Edits to a helical minibinder against a PilZ domain-containing protein

The binder covers a patch of beta strands and neighbouring loops on a PilZ domain-containing protein from Pseudomonadota. This surface offers a phenylalanine and a tryptophan, several small residues, and a charged edge formed by an arginine and an aspartate. All structures and binding effects described here are computed, not measured.

The target sequence is: MSHADHPAYCPPSYPSDRRSAVRSRIHLSVSLITPAGDLHAATLTNISSLGFRIRSEYGVTLGRFLSLDIPQLTRYSGWVAWSYSDEFGLDVANPIPQKVIDHILALAAVKA

The starting binder, 73 residues long, is: MKFSKEELNNIFQDIMMTIDLSLETIVKEMKKEIKEISGEEAEKQIKALEEIQEYIMYYIYKILKNIFRRLQQ

Predicted starting complex, target first:
Amino acid sequence: MSHADHPAYCPPSYPSDRRSAVRSRIHLSVSLITPAGDLHAATLTNISSLGFRIRSEYGVTLGRFLSLDIPQLTRYSGWVAWSYSDEFGLDVANPIPQKVIDHILALAAVKA
Amino acid sequence: MKFSKEELNNIFQDIMMTIDLSLETIVKEMKKEIKEISGEEAEKQIKALEEIQEYIMYYIYKILKNIFRRLQQ
Repeated sequence: MSHADHPAYCPPSYPSDRRSAVRSRIHLSVSLITPAGDLHAATLTNISSLGFRIRSEYGVTLGRFLSLDIPQLTRYSGWVAWSYSDEFGLDVANPIPQKVIDHILALAAVKA
Repeated sequence: MKFSKEELNNIFQDIMMTIDLSLETIVKEMKKEIKEISGEEAEKQIKALEEIQEYIMYYIYKILKNIFRRLQQ
């Protein structure tokens, strides 16, 4: 969440080859887990079958491997495919089933 | 027999996880040593080490992603 003075500011767009999946906007508190087991707070801001968009003060670079701990769900793992400012994209090896996406969206709606 | 696209994605993920774990482990041990010997300069040295870690992960990711993209074509 940046300062409120940015109506013209946009994060860099995802690579065009990653835009084939439907994306859903979300706001859900999650944990990032590094391979060595360190935890960092984060917010899930977008989800699709191809991966997650995440905001965190934990700095990441491309290629970092991270697990995402979503409350009451199985962990998801992936790698950082892009990073800009305090947001990054986490790609997954296999498409996330729509039933799982819908469940996460429902979980976030209850917490909102 | 050839690898499916799904199998290549899983192999890529496993390689990236293994490299990141190994490098993170090494960097954490080096940070502990730096903190033990370097008072105020510890933060500067730790930042430099973190920048080196970022460069290594970035270039490994770029190289491997390109190789695996070509294998899937």

The binder's first helix runs from the target's A93 and N94, past W79 and F65, to P35, A36 and D38. Its second helix lies along the target's T61 to R64 and also reaches W79. Every edit is to the binder, and each trial is made from, and compared with, the best design so far.

Trial 1 combines Y61T and K62H in the second helix. Y61 rests against the target's L62, G63 and W79, while K62 has no lasting contact. These changes are predicted to decrease the binder's affinity. The binder shifts, and T61 hydrogen-bonds to the target's G63 backbone and touches F65 and W79, while H62 stays unengaged. The first helix gains contacts with the target's N94 and F65 but loses others, including E24's hydrogen bond to target T34. Removing the broad ring may unseat the binder, though the edits cannot be separated.

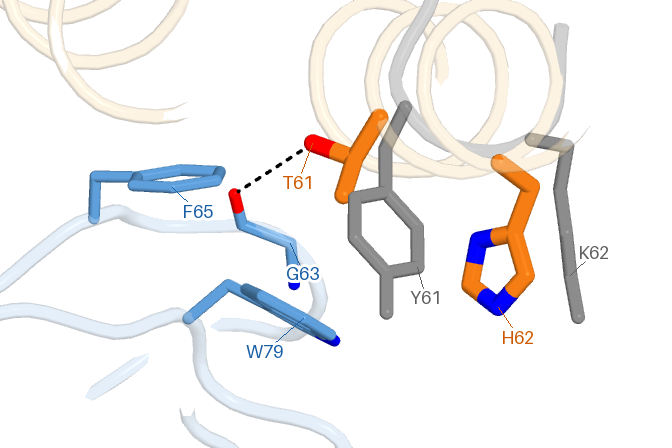
Y61T and K62H beside the target's G63, F65 and W79, with the old binder laid onto the new pose, old side chains gray, new ones orange and target residues blue. Dashes in these pictures mark polar contacts in a single prediction; the text follows the consensus of the predictions, so the two can differ.

Trial 2 pairs D20F with K65M. D20, in the first helix, touches the target's P35, forms a salt bridge with R64 and hydrogen-bonds to the F65 backbone; K65 only grazes target W79. The binder's predicted grip is greatly loosened. No reliable placement emerges, so there are no new contacts to read. A bulky ring may not fit where the small aspartate sits, but K65M could contribute.

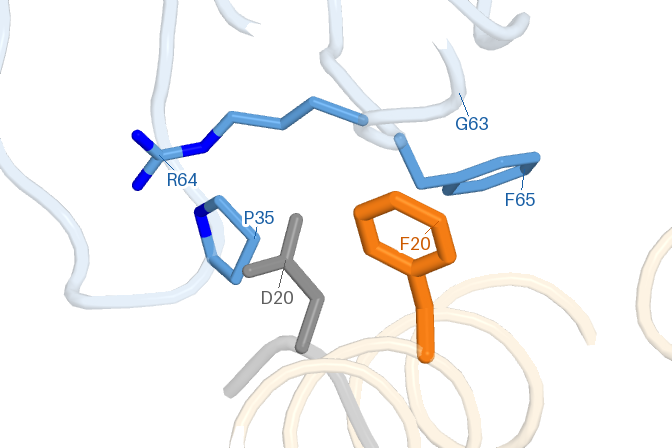
D20F with the target's P35, G63, R64 and F65.

Trial 3 makes D20S alone, shortening the side chain that engages the target's P35, R64 and F65. When this is modelled, the complex is about as stable as before, and the edit is not kept. S20 retains only a contact with target F65, and the binder's M57 moves from target R64 to G63. The aspartate's salt bridge and hydrogen bond appear dispensable, perhaps because they barely repay the cost of taking a charge out of water.

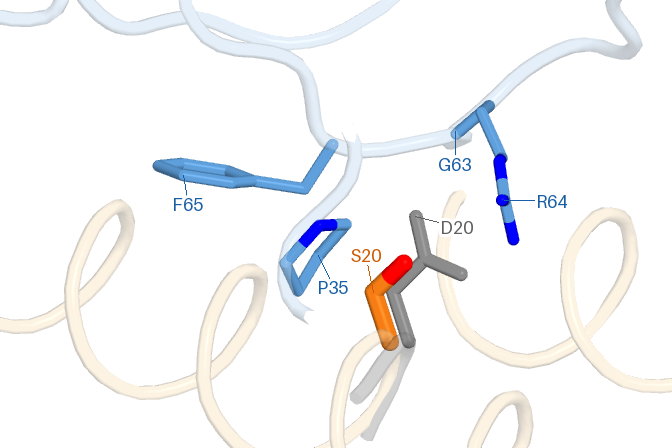
D20S with the target's P35, G63, R64 and F65.

Trial 4 makes D20E and L21K. D20 is paired with the target's R64, and L21 lies against its P35 and A36. The prediction for the pair is strongly affinity-reducing. The binder finds no dependable position. Glutamate keeps the charge but needs more room, and lysine brings a charge to a nonpolar contact; either could be responsible.

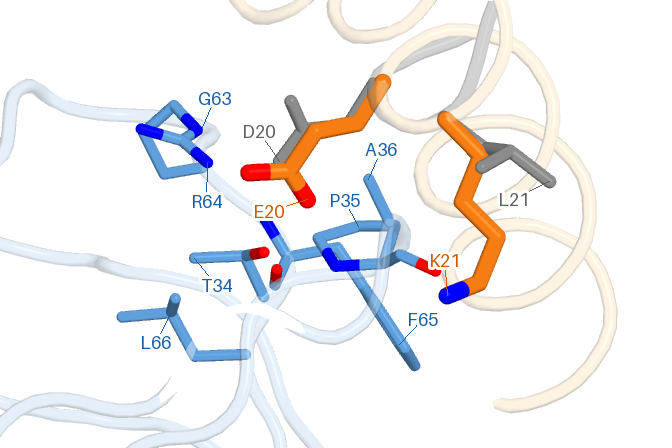
D20E and L21K laid onto the earlier design's pose, near the target's T34 to A36 and G63 to L66.

Trial 5 makes E54L and K62N in the second helix, where E54 touches the target's T61 and K62 has no regular partner. The pair probably leaves the binder holding the target less tightly in the model. L54 still touches target T61, N62 engages nothing, and the binder's M57 loses target R64. That same loss came at no evident cost with D20S, so the contacts do not explain the decline.

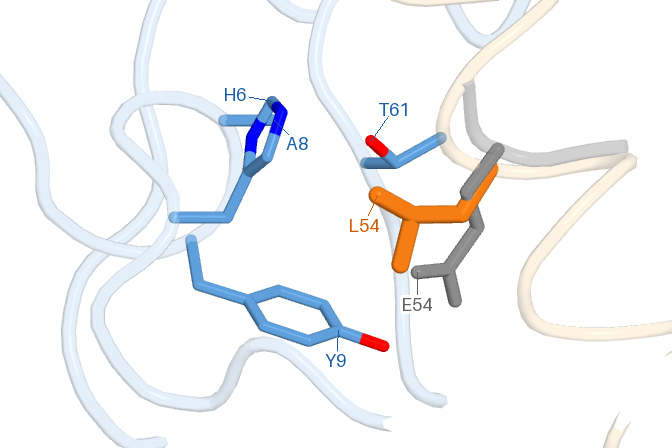
E54L with the target's H6, A8, Y9 and T61, the old binder laid onto the new pose.

Trial 6 makes N9D and E24I, far apart on the first helix. N9 hydrogen-bonds to the target's A93 backbone. E24 hydrogen-bonds to target T34, touches A36 and forms a salt bridge with R64, despite lying near the negative D38. The changes sharply decrease predicted affinity. No trustworthy complex results. Aspartate lacks asparagine's hydrogen-bond donor and isoleucine has no polar group, so either or both anchors may fail.

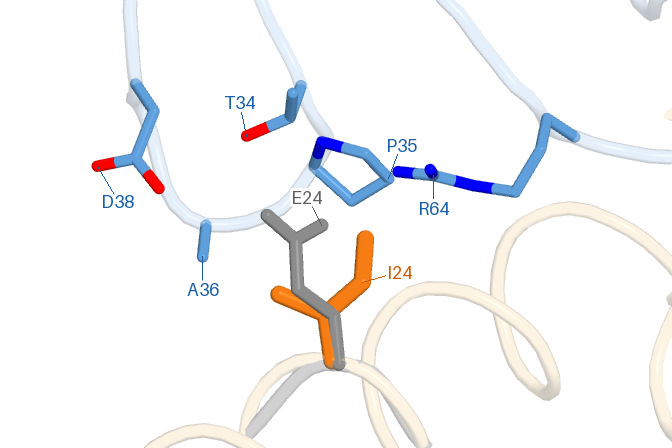
E24I laid onto the earlier design's pose, near the target's T34, P35, A36, D38 and R64.

Trial 7 alters the binder by F12R, replacing the first-helix ring that lies against the target's W79. Its modelled hold on the target is much weakened. The binding arrangement becomes uncertain. Arginine can stack on tryptophan, but this spot seems to need a nonpolar ring.

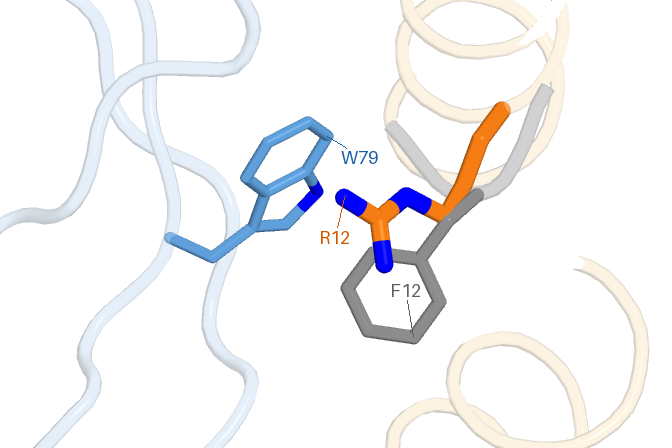
F12R with the target's W79.

Trial 8 tries F12L, putting a smaller hydrophobic residue in place of the ring that meets target W79. When F12L is modelled, the complex is greatly destabilized. L12 makes no persistent contact with the target. Farther away, the binder's E24 loses target T34 and A36, and its M57 loses target R64. Hydrophobicity alone is apparently not enough: the ring's reach and flat face probably help seat the whole helix.

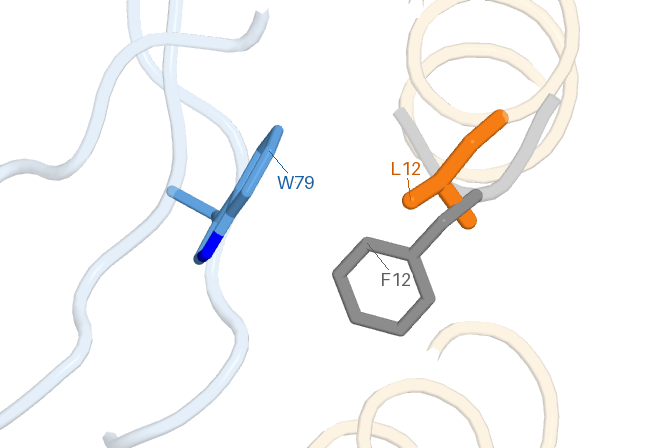
F12L with the target's W79.

Trial 9 makes M17Y in the first helix, where methionine touches the target's F65. The edit is predicted to be affinity-enhancing, and this becomes the best design so far. Y17 keeps target F65 and also reaches P35. Aromatic rings sit well against both phenylalanine and proline, so tyrosine may fill this space better, although the added contact need not be the cause.

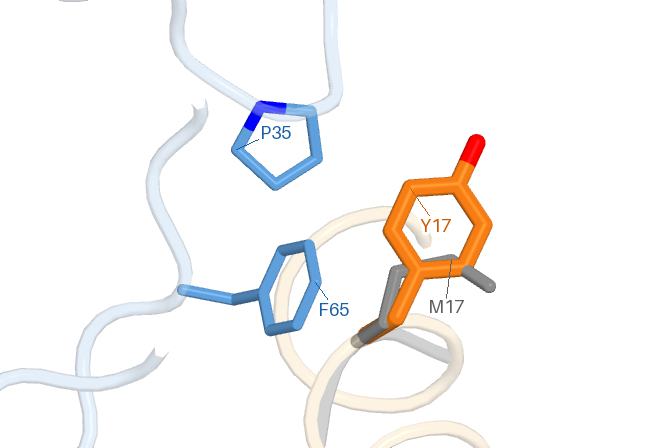
M17Y with the target's P35 and F65.

Trial 10, now with Y17 in place, makes E54A at the residue touching the target's T61. The binder is expected to bind about as tightly, and E54 stays. A54 still touches target T61, which suggests that this contact needs neither the length nor the charge of glutamate.

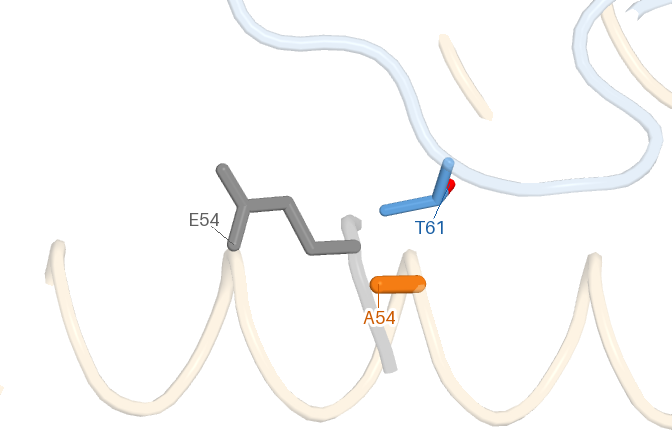
E54A with the target's T61.

Trial 11 makes E6T near the start of the first helix, where E6 just brushes the target's N94. The change does not appreciably alter predicted affinity and is not carried forward. T6 is just as marginal a neighbour of target N94, so the position probably lies on the rim of the interface.

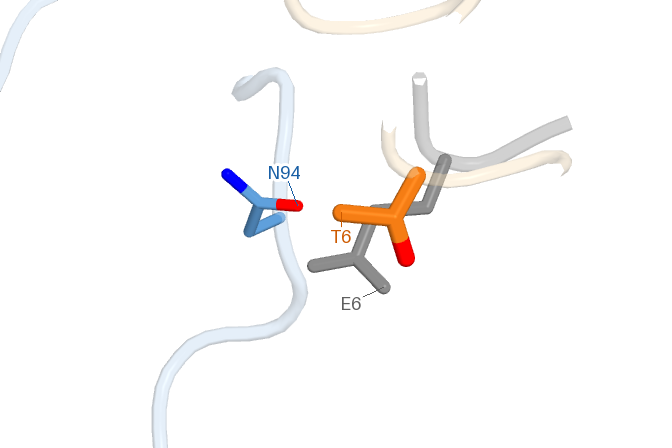
E6T with the target's N94.

Trial 12 alters the binder by Y17W, enlarging the ring that spans the target's P35 and F65. The computed grip becomes far looser. W17 keeps target F65 but not P35. The wider, rigid double ring may be unable to settle where tyrosine fits.

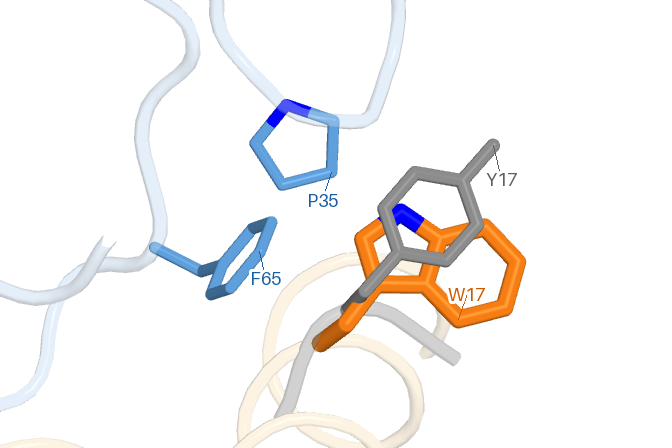
Y17W with the target's P35 and F65.

Trial 13 makes Y17V, putting a short, branched residue in place of the tyrosine against target P35 and F65. In the model, the complex is severely destabilized. The binder has no credible placement. Valine is probably too short to reach target F65 well, and it also suits a helix poorly.

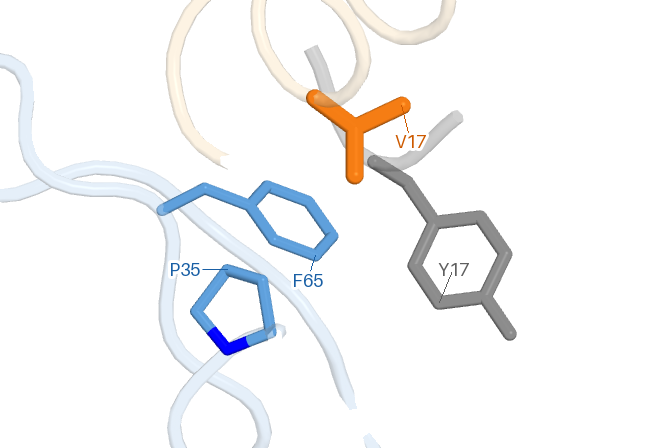
Y17V with the target's P35 and F65.

Trial 14 combines Y17W and D20H. Both original residues touch the target's P35 and F65, and D20 also pairs with R64. The computed effect is strongly affinity-reducing. No well-defined complex is found. Y17W is already very costly alone, so histidine's share is unknown, though it evidently offers no rescue.

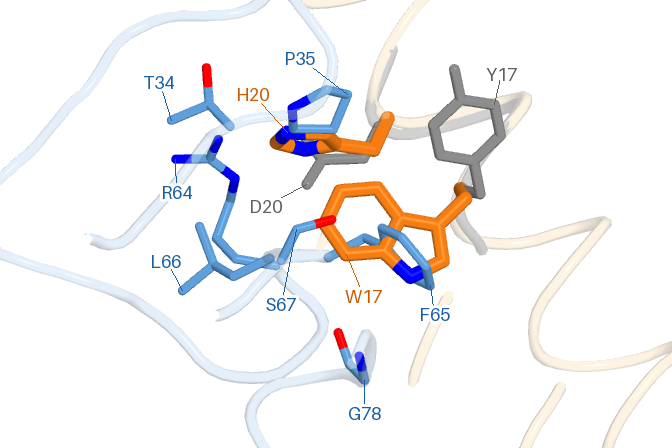
Y17W and D20H laid onto the earlier design's pose, near the target's T34, P35, R64 to S67 and G78.

Trial 15 makes E6F at the glutamate that skims the target's N94. The prediction leaves the binder holding on about as tightly, and E6 remains. F6 does lie against target N94, but a ring beside an exposed polar side chain probably adds little.

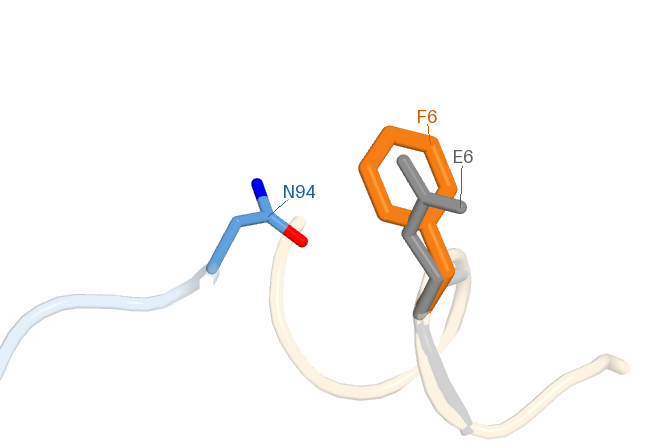
E6F with the target's N94.

Trial 16 makes Q53R and Y58T in the second helix. Q53 has no consistent contact, and Y58 rests on the target's L62. Together the changes increase predicted affinity, and both join Y17 in the best design so far. T58 keeps target L62, and the binder's M57 now meets target G63. R53 lies near the target's R64, an ordinarily unfavourable pairing of positive charges. The smaller residue at 58 may let the helix settle closer, but neither edit is tested alone and the contacts give no clear explanation.

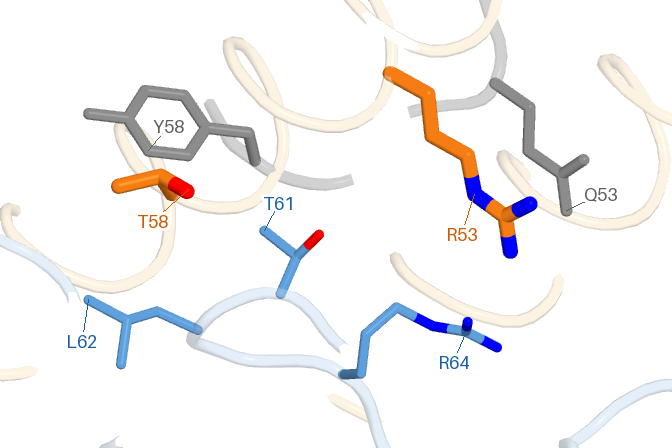
Y58T and Q53R with the target's T61, L62 and R64.

Trial 17 alters that design by Y17R, again replacing the tyrosine against the target's P35 and F65. The predicted grip stays about as it was, and Y17 is retained. R17 touches only target F65, so the P35 contact is not essential, at least alongside R53 and T58. Arginine's long, flexible chain and flat tip may cover F65 in a way that short valine and bulky tryptophan cannot.

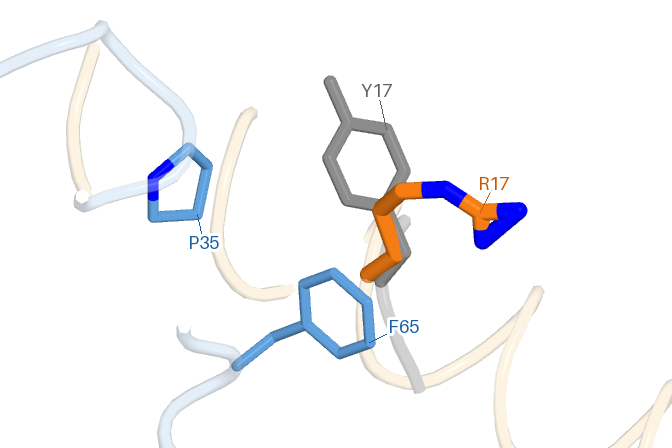
Y17R with the target's P35 and F65.

The best design overall carries M17Y, Q53R and Y58T. It is predicted to bind far better than the starting binder, and its interface is modelled with confidence. In it, the binder's Q13 also reaches target W79, and its K62 touches target P7.

The final sequence is: MKFSKEELNNIFQDIMYTIDLSLETIVKEMKKEIKEISGEEAEKQIKALEEIREYIMTYIYKILKNIFRRLQQ

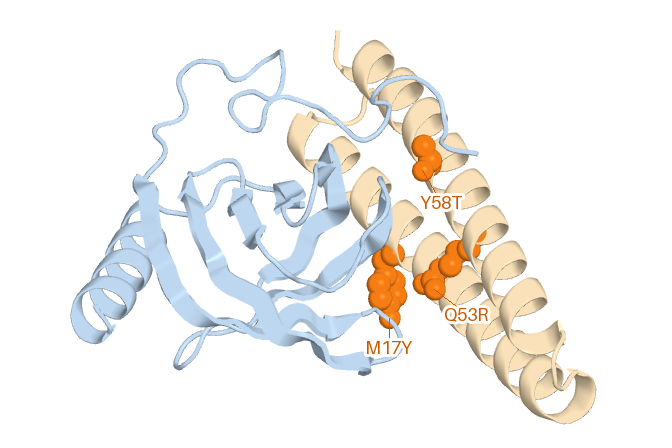
The whole final complex, with the target pale blue, the binder pale orange and the side chains that differ from the start as orange spheres.

The predictions favor a binder that covers the target's two aromatic residues with well-fitted side chains. Against target W79, they favor phenylalanine at binder position 12 over leucine or arginine. Against target F65, position 17 appears to need reach without excess width: tyrosine improves on methionine, arginine does about as well as tyrosine in the design tested, and valine and tryptophan are best avoided. Position 20 seems to need smallness more than charge. Aspartate and serine both serve, while every larger replacement fares badly, though always alongside another edit.

On weaker evidence from paired edits, the predictions favor keeping the binder's N9 as a hydrogen-bond donor to target A93, L21 as a nonpolar partner for target P35 and A36, E24 as a polar link to target T34 and R64, and Y61 as a ring over target L62, G63 and W79. K62 is worth keeping too, since both pairs that replace it do worse, and R53 and T58 are favored together. Binder position 6 accepts threonine or phenylalanine and position 54 accepts alanine, all without predicted gain. What this target appears to reward most is the fit of side chains around its W79 and F65.